# Shaping a nanobody against TnpV

The target is the TnpV protein from Christensenella, or possibly one domain of it. The site is a mostly helical surface that mixes hydrophobic and charged side chains, and the binder is a 114-residue nanobody. Every structure and binding effect described here is predicted by computation, not measured.

Target sequence: MIELNYLEEADGTMKPLLEVKETILPLTKYGLMRKKFLKEQMSAVYLSLQVTDSLYEHCREVETRAQDMKERVKKDLRALSKPPETEDFMEMVAYQNGIDHQAEEMVLKEIVYSKEIPTITMKKE

Starting nanobody: QVQLVETGGGLVQPGGSLRLSCTASGFTSNIVRMTWYRQAPGKQRELVAVIYVRAGYTNYTDSVRGRFTISRDNTKNMVYLQMNSLKPEDTAVYYCNVNHDESWGQGTQVTVSS

The predicted pose of the binder on its target:
């Protein structure tokens, strides 16, 4: 992560210690899975994204969209199949784990492992 | 802009059938989720059925499971809800939605009455 810091001069002007304020967060689970999927299953697309310097942005977009979709899918599953009315903690944990597993499976198939060719939103030239 | 048009509603006797259709247009992203909701007078809109396009997963609320079938035309932006063995409690305005867009159509009225 590049962190831009400023030093204030006596005349009130700000002097950056680094010229660029750009936060580069490491990819998380779904972004890393997308990167691997492209590299292994869609190598021409992977290369195209690399040479256009778009791979990180693409994988970041995918992981954000996948996580958002996962939360939506979990809401759908809970709305359609109510949790058990139980005081048994383990039964409730099993219900929630089942919802999470089902939602992840769907998100992987719908978004992370999609074979649709990405529309590359290029950087400004 | 997303535009949703629901059709196929009507008045039907208990035990009857209806097929609802939804045409969706104006998307800026791929459709991955298509749904049917319903809203009875004085009640909140409830999710009735969902289809996830690539996973091929469908699911239904308990009160309609086994009676309603959600389906999609692979070549068109259309979703259907086949409703069989209709009951008076299925009376509602039915709405479709895609991806969970905040836009809604006018819906289509389904009335089940003897």
């Amino acid at each position: 992560m590049i962190e831009l810091n400023y030093l204030e001069e006596a005349d009130g002007t700000m002097k950056p210690l680094l010229e660029v304020k750009e936060t580069i967060l490491p990819l998380t689970k779904y972004g890393l899975m997308r990167k691997k999927f492209l590299k292994e299953q869609m190598s021409a697309v992977y290369l195209s994204l690399q040479v256009t310097d778009s791979l990180y942005e693409h994988c970041r977009e995918v992981e954000t969209r996948a996580q958002d979709m996962k939360e939506r899918v979990k809401k759908d599953l809970r709305a359609l199949s109510k949790p058990p009315e139980t005081e048994d903690f383990m039964e409730m944990v099993a219900y929630q784990n089942g919802i999470d597993h089902q939602a992840e499976e769907m998100v992987l198939k719908e978004i992370v492992y999609s074979k649709e060719i990405p529309t590359i939103t290029m950087k400004k030239e | 802009q997303v535009q949703l048009v629901e059709t196929g509603g009507g008045l039907v006797q208990p035990g009857g059938s209806l097929r609802l259709s939804c045409t969706a247009s104006g998307f800026t992203s791929n459709i991955v989720r298509m749904t049917w909701y319903r809203q009875a007078p004085g009640k909140q809109r409830e999710l009735v059925a969902v289809i996830y396009v690539r996973a091929g997963y469908t699911n239904y609320t308990d009160s309609v499971r086994g009676r309603f079938t959600i389906s999609r035309d692979n070549t068109k932006n259309m979703v259907y809800l086949q409703m069989n063995s209709l009951k008076p409690e299925d009376t509602a305005v039915y709405y479709c939605n895609v991806n969970h867009d905040e836009s809604w159509g006018q819906g289509t009225q389904v009335t089940v009455s003897s």

Residues are numbered sequentially along each chain, without an antibody numbering scheme. At the start, the nanobody's three binding loops, CDR1 to CDR3, and part of its framework meet the target's hydrophobic M69, V73, L77, L80 and M106 and its charged R72, D76, E110 and E116. Each variant makes one or more swaps in the incumbent, the best nanobody so far, and is compared with it.

(1) V50H+N59L changes two CDR2 residues: V50 grazes target D76 and L80, and N59 rests on L80. With these swaps, the incumbent is predicted to remain by far the better binder. The variant has no reliable pose, so there are no new contacts to explain the loss.

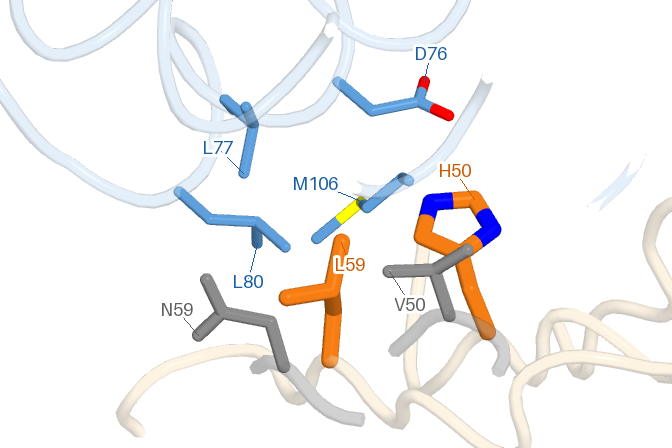
V50H+N59L near target D76, L77, L80 and M106, with old side chains gray, new ones orange and target residues blue. Throughout, dashed lines are the polar contacts of just the one model drawn; some don't hold up in repeat predictions, and the text doesn't count them.

(2) S29F+M34Y+R54K alters two CDR1 residues without stable target contacts, plus CDR2's R54, which holds target E110 and forms a salt bridge with E116. Our model suggests that recognition is about unchanged, and the incumbent stays. K54 keeps those interactions and adds a hydrogen bond to target S114, while binder R33 slips off target R72. Lysine seems a fair substitute here.

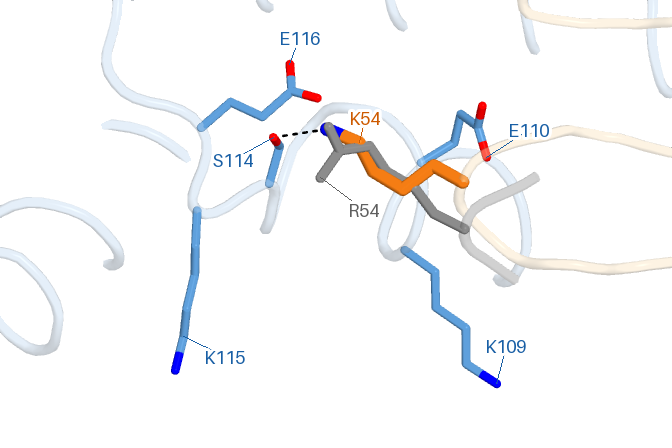
R54K beside target E110, S114 and E116.

(3) Y57W enlarges a CDR2 ring that lies against target L77 and M106. Its predicted binding is judged better, and it becomes the incumbent. W57 keeps both contacts and also reaches target V73, so the broader indole ring probably covers this hydrophobic patch more fully.

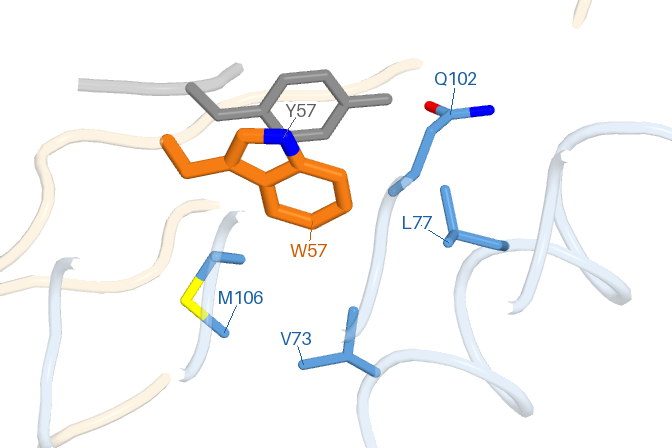
Y57W with target V73, L77, Q102 and M106.

(4) R33Y+R54I replaces two arginines. CDR1's R33 leans on target R72 and pairs with D76, while R54 touches target E110, pairs with E116 and sits near the like-charged R65. Introducing both swaps sharply lowers predicted affinity, and they are dropped. No dependable pose emerges, leaving it unclear whether either swap or their combination is responsible.

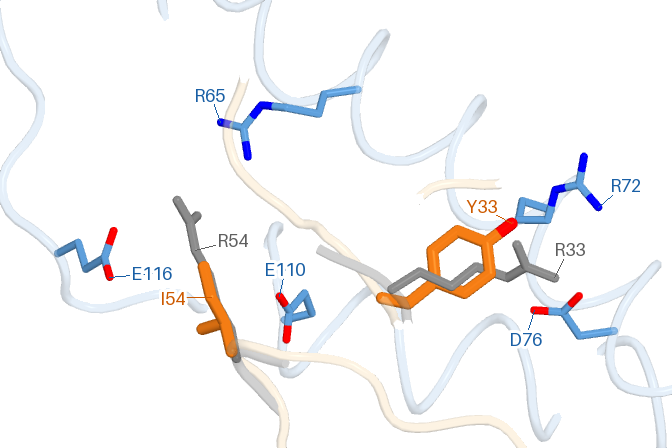
R33Y+R54I laid onto the earlier design's pose, with target R65, R72, D76, E110 and E116.

(5) Y52F removes the hydroxyl from a CDR2 tyrosine that contacts target V73 and M106 and hydrogen-bonds to D76. If the swap goes ahead, the incumbent is expected to be the better binder, so it stays. The pose shifts, and F52 touches target V73, M106 and E110 but cannot bond to D76. Depriving that carboxylate of a partner is the likely cost.

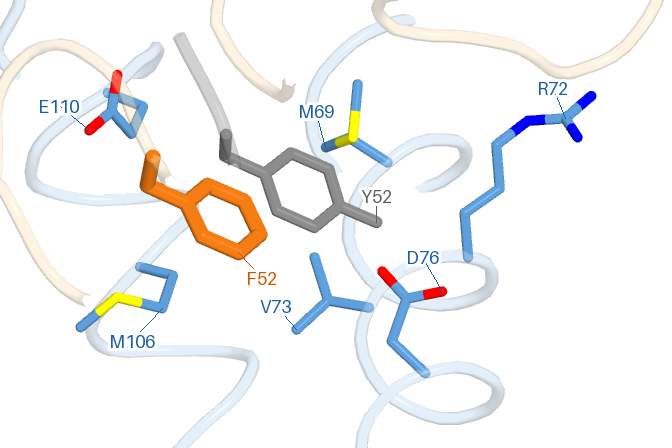
Y52F among target V73, D76, M106 and E110.

(6) R33Y+Y52F changes two partners of target D76 at once, the salt-bridging R33 and the hydrogen-bonding Y52. Our model suggests that the pair enhances recognition, and both swaps are carried forward. In a shifted pose, Y33 lies against target M69, V73 and D76 and hydrogen-bonds to D76 and the R72 backbone. F52 meets target V73, M106 and E110, and binder V32 gains target M69, E110 and I111. Since Y52F alone loses ground, Y33 appears to compensate, perhaps by supplying the missing hydroxyl along with extra packing.

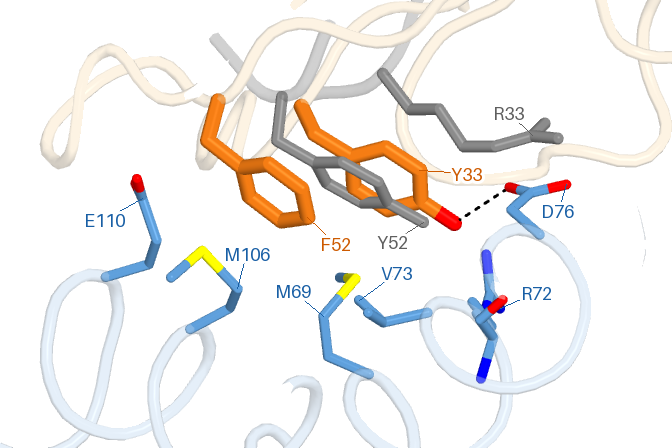
R33Y+Y52F with target M69, R72, V73, D76, M106 and E110.

(7) N99L replaces a CDR3 asparagine that touches target M69 and makes a backbone hydrogen bond to R72. Its computed binding is judged far worse, and N99 stays. L99 keeps the backbone bond but loses the M69 contact, as does binder V32. Hydrogen bonds from binder Y33 to target R72 and from framework Y37 to target D76 also vanish. The small polar side chain may help position its neighbours.

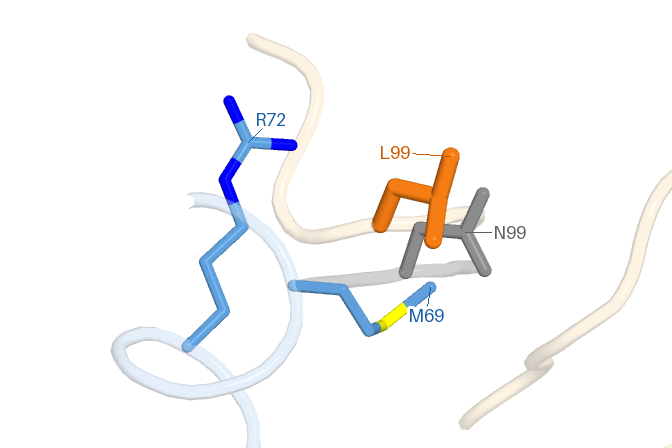
N99L beside target M69 and R72.

(8) F52Y+V53I restores the hydroxyl on F52, which contacts target V73, M106 and E110, and enlarges V53, whose backbone bonds to E110. Introducing the pair greatly lowers predicted affinity, so it is discarded. The variant cannot be placed with confidence. Variant 4 also has tyrosines at both 33 and 52, hinting that the two are incompatible, though neither variant isolates this.

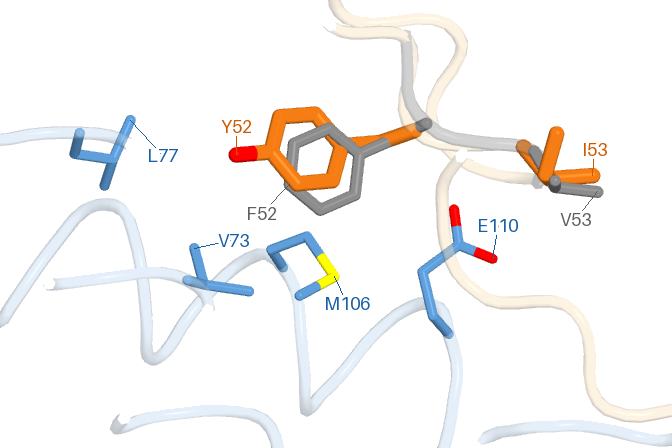
F52Y+V53I near target V73, L77, M106 and E110.

(9) N30D+V32T+Y33A reworks CDR1. N30 only brushes target R65, V32 sits against target M69, E110 and I111, and Y33 engages the helix from M69 to D76. If these swaps are made, the incumbent is predicted to bind far better, and it is kept. No trustworthy pose results. Losing the tyrosine ring and making position 32 polar could both contribute.

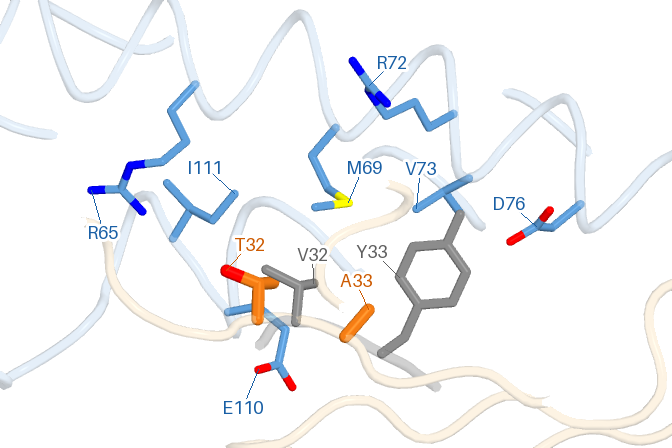
V32T+Y33A with target M69, R72, V73, D76, E110 and I111.

(10) S29E+R54I+H100R touches all three loops. S29 has no lasting contact, R54 holds target E110 by packing and a backbone bond, and H100 lies along target R72, K75 and D76, hydrogen-bonding to the last. Our model suggests improved recognition, making this the new incumbent. E29 forms a salt bridge with target R72, R100 forms one with target D76, and I54 preserves both E110 interactions. The complementary charges plausibly explain the gain, although no single swap can be credited.

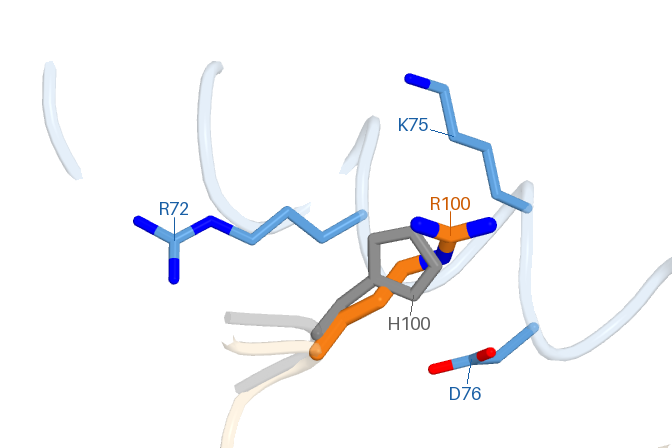
H100R with target R72, K75 and D76.

(11) F52G+N59D removes the ring that meets target V73, M106 and E110 and charges the residue resting on target L80. Predicted binding is judged far worse, and the incumbent stands. G52 hardly reaches E110, whereas D59 still contacts L80. A cavity where the ring sat is a likely cause, though an acid beside leucine may also be costly.

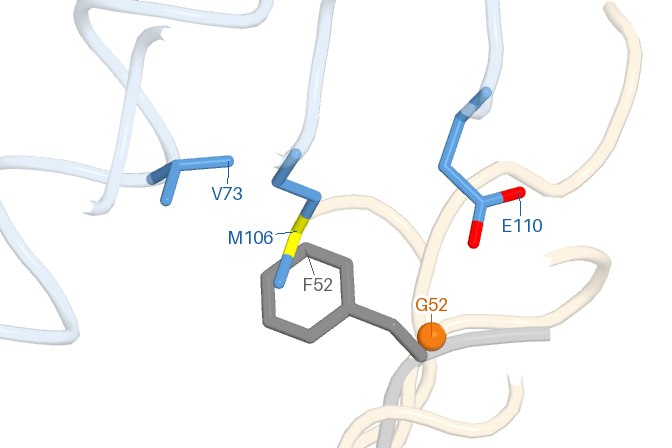
F52G with target V73, M106 and E110.

(12) V32R+W57E puts charges at two hydrophobic positions. V32 contacts target M69, E110 and I111, and W57 now covers target L77, Q102 and M106. Introducing them lowers modelled affinity, and neither is kept. R32 pairs with target E116 but leaves M69 and I111 and approaches the positive R65. E57 pairs with target K109 but gives up L77 and Q102. The new salt bridges apparently do not repay the lost packing.

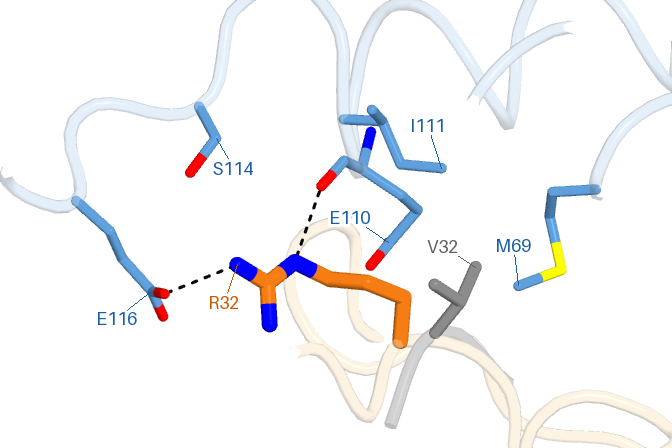
V32R near target M69, E110, I111 and E116.

(13) N99M tries a flexible hydrophobic side chain where asparagine meets target M69 and R72. If it goes in, the incumbent is expected to be much the better binder, so N99 remains. Like leucine, methionine keeps the backbone bond and loses M69, while binder E29, V32 and Y33 each lose an interaction. Two single swaps now suggest that asparagine supports the placement of CDR1.

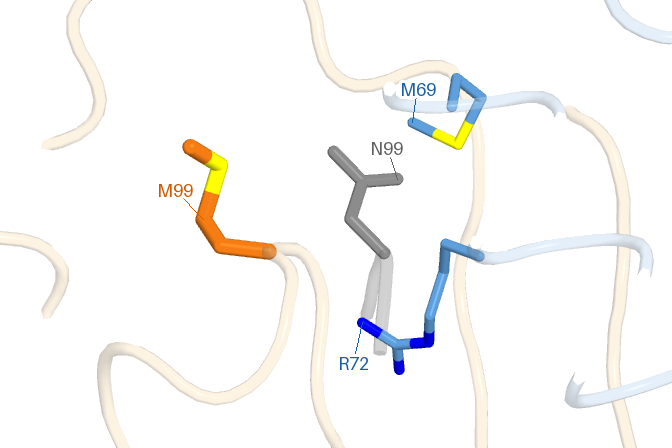
N99M beside target M69 and R72.

(14) N59I+R100D changes the asparagine on target L80 and reverses the charge of R100, which runs along target R72 and K75 and pairs with D76. Our model suggests that this severely hinders recognition, and the incumbent holds. I59 still touches L80, but D100 loses the arginine's contacts and sits close to D76. Repulsion between the two acids is the likeliest explanation.

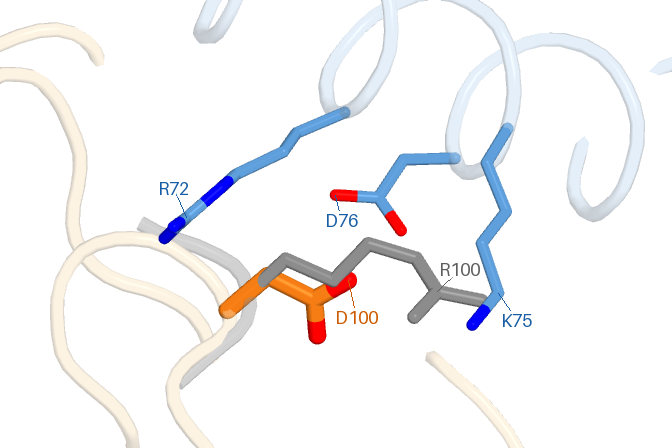
R100D with target R72, K75 and D76.

(15) E29R+F52L reverses the charge paired with target R72 and replaces the ring on target V73, M106 and E110. Computed binding is judged far worse, so both swaps are set aside. R29 loses the salt bridge and lies near target R65, L52 no longer reaches V73, and binder V53 loses its backbone bond to E110. Charge repulsion and a loosened CDR2 may both play a part.

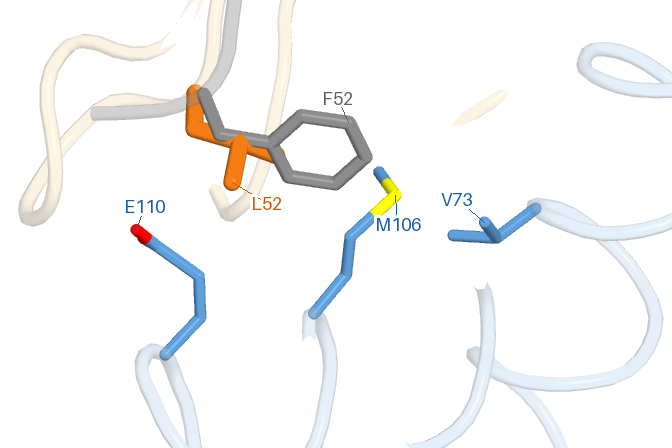
F52L with target V73, M106 and E110.

(16) Y33L+V50I+V53F changes the tyrosine bonded to target R72 and D76, the valine on target L80 and the valine whose backbone holds target E110. Introducing the three steeply lowers predicted affinity, and none is adopted. L33 only skims target M69, V73 and D76, I50 makes weak contact, and F53 keeps the backbone bond. Losing the tyrosine's packing and hydrogen bonds probably matters most, which would agree with variant 9.

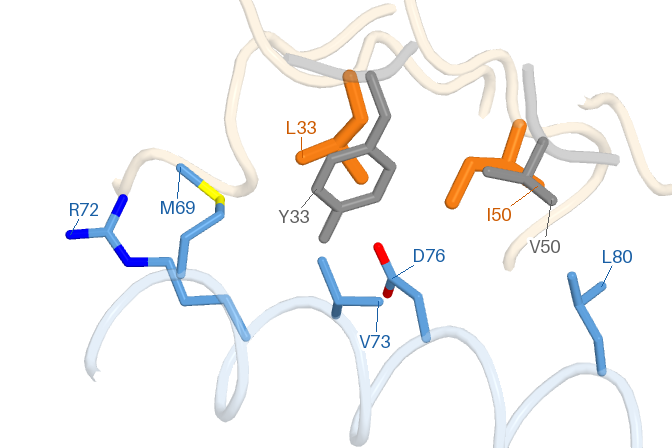
Y33L+V50I with target M69, R72, V73, D76 and L80.

(17) F52Y+V53K+R100W alters the ring on target V73, M106 and E110, its backbone-bonded neighbour, and the arginine paired with target D76. With these swaps, the incumbent is predicted to bind far better, and it stays. The pose shifts: Y52 trades target V73 for M69, K53 pairs with target E116, and W100 offers D76 a hydrogen bond in place of a salt bridge. The lost charge pair may hurt, as may having tyrosines at both 33 and 52 again.

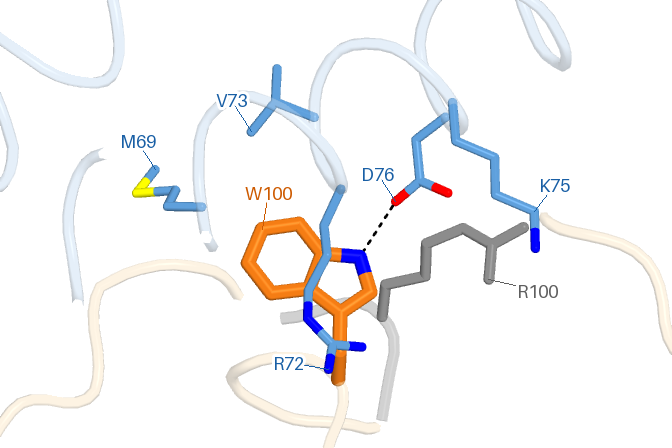
R100W among target M69, R72, V73, K75 and D76.

(18) V53F alone enlarges the residue whose backbone bonds to target E110. Our model suggests that recognition is essentially unaffected, and V53 is retained. F53 makes the same bond, probably because a backbone interaction depends little on the side chain. This points to the other two swaps as the source of the loss in variant 16.

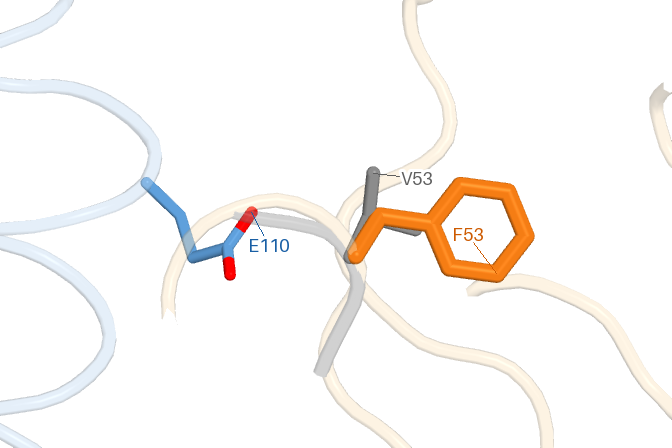
V53F beside target E110.

The best design overall is variant 10, which carries S29E+R33Y+Y52F+R54I+Y57W+H100R relative to the start. It is predicted to bind far better than the starting nanobody, and its interface is modelled with confidence.

Final nanobody: QVQLVETGGGLVQPGGSLRLSCTASGFTENIVYMTWYRQAPGKQRELVAVIFVIAGWTNYTDSVRGRFTISRDNTKNMVYLQMNSLKPEDTAVYYCNVNRDESWGQGTQVTVSS

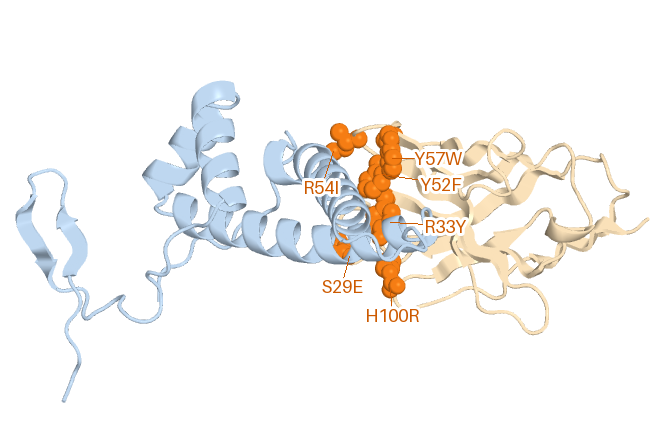
The final complex, with the target pale blue, the binder pale orange and side chains that differ from the start as orange spheres.

Against this target, the predictions favor aromatic rings over the hydrophobic patch formed by M69, V73, L77 and M106: tyrosine at binder position 33, phenylalanine at 52 and tryptophan at 57, supported by a small hydrophobic residue at 32. Positions 33 and 52 are best chosen together. Around this core, the predictions favor glutamate at 29 for target R72, arginine at 100 for target D76, and asparagine at 99. Binder positions 53 to 55 hold target E110 through their backbone, and 53 and 54 appear to tolerate different side chains.

The predictions disfavor leucine or methionine at 99. On the less certain evidence of combined swaps, they also disfavor shrinking the rings at 33 or 52, placing tyrosine at both, reversing the charges at 29 or 100, and giving up hydrophobic packing at 32 and 57 for salt bridges.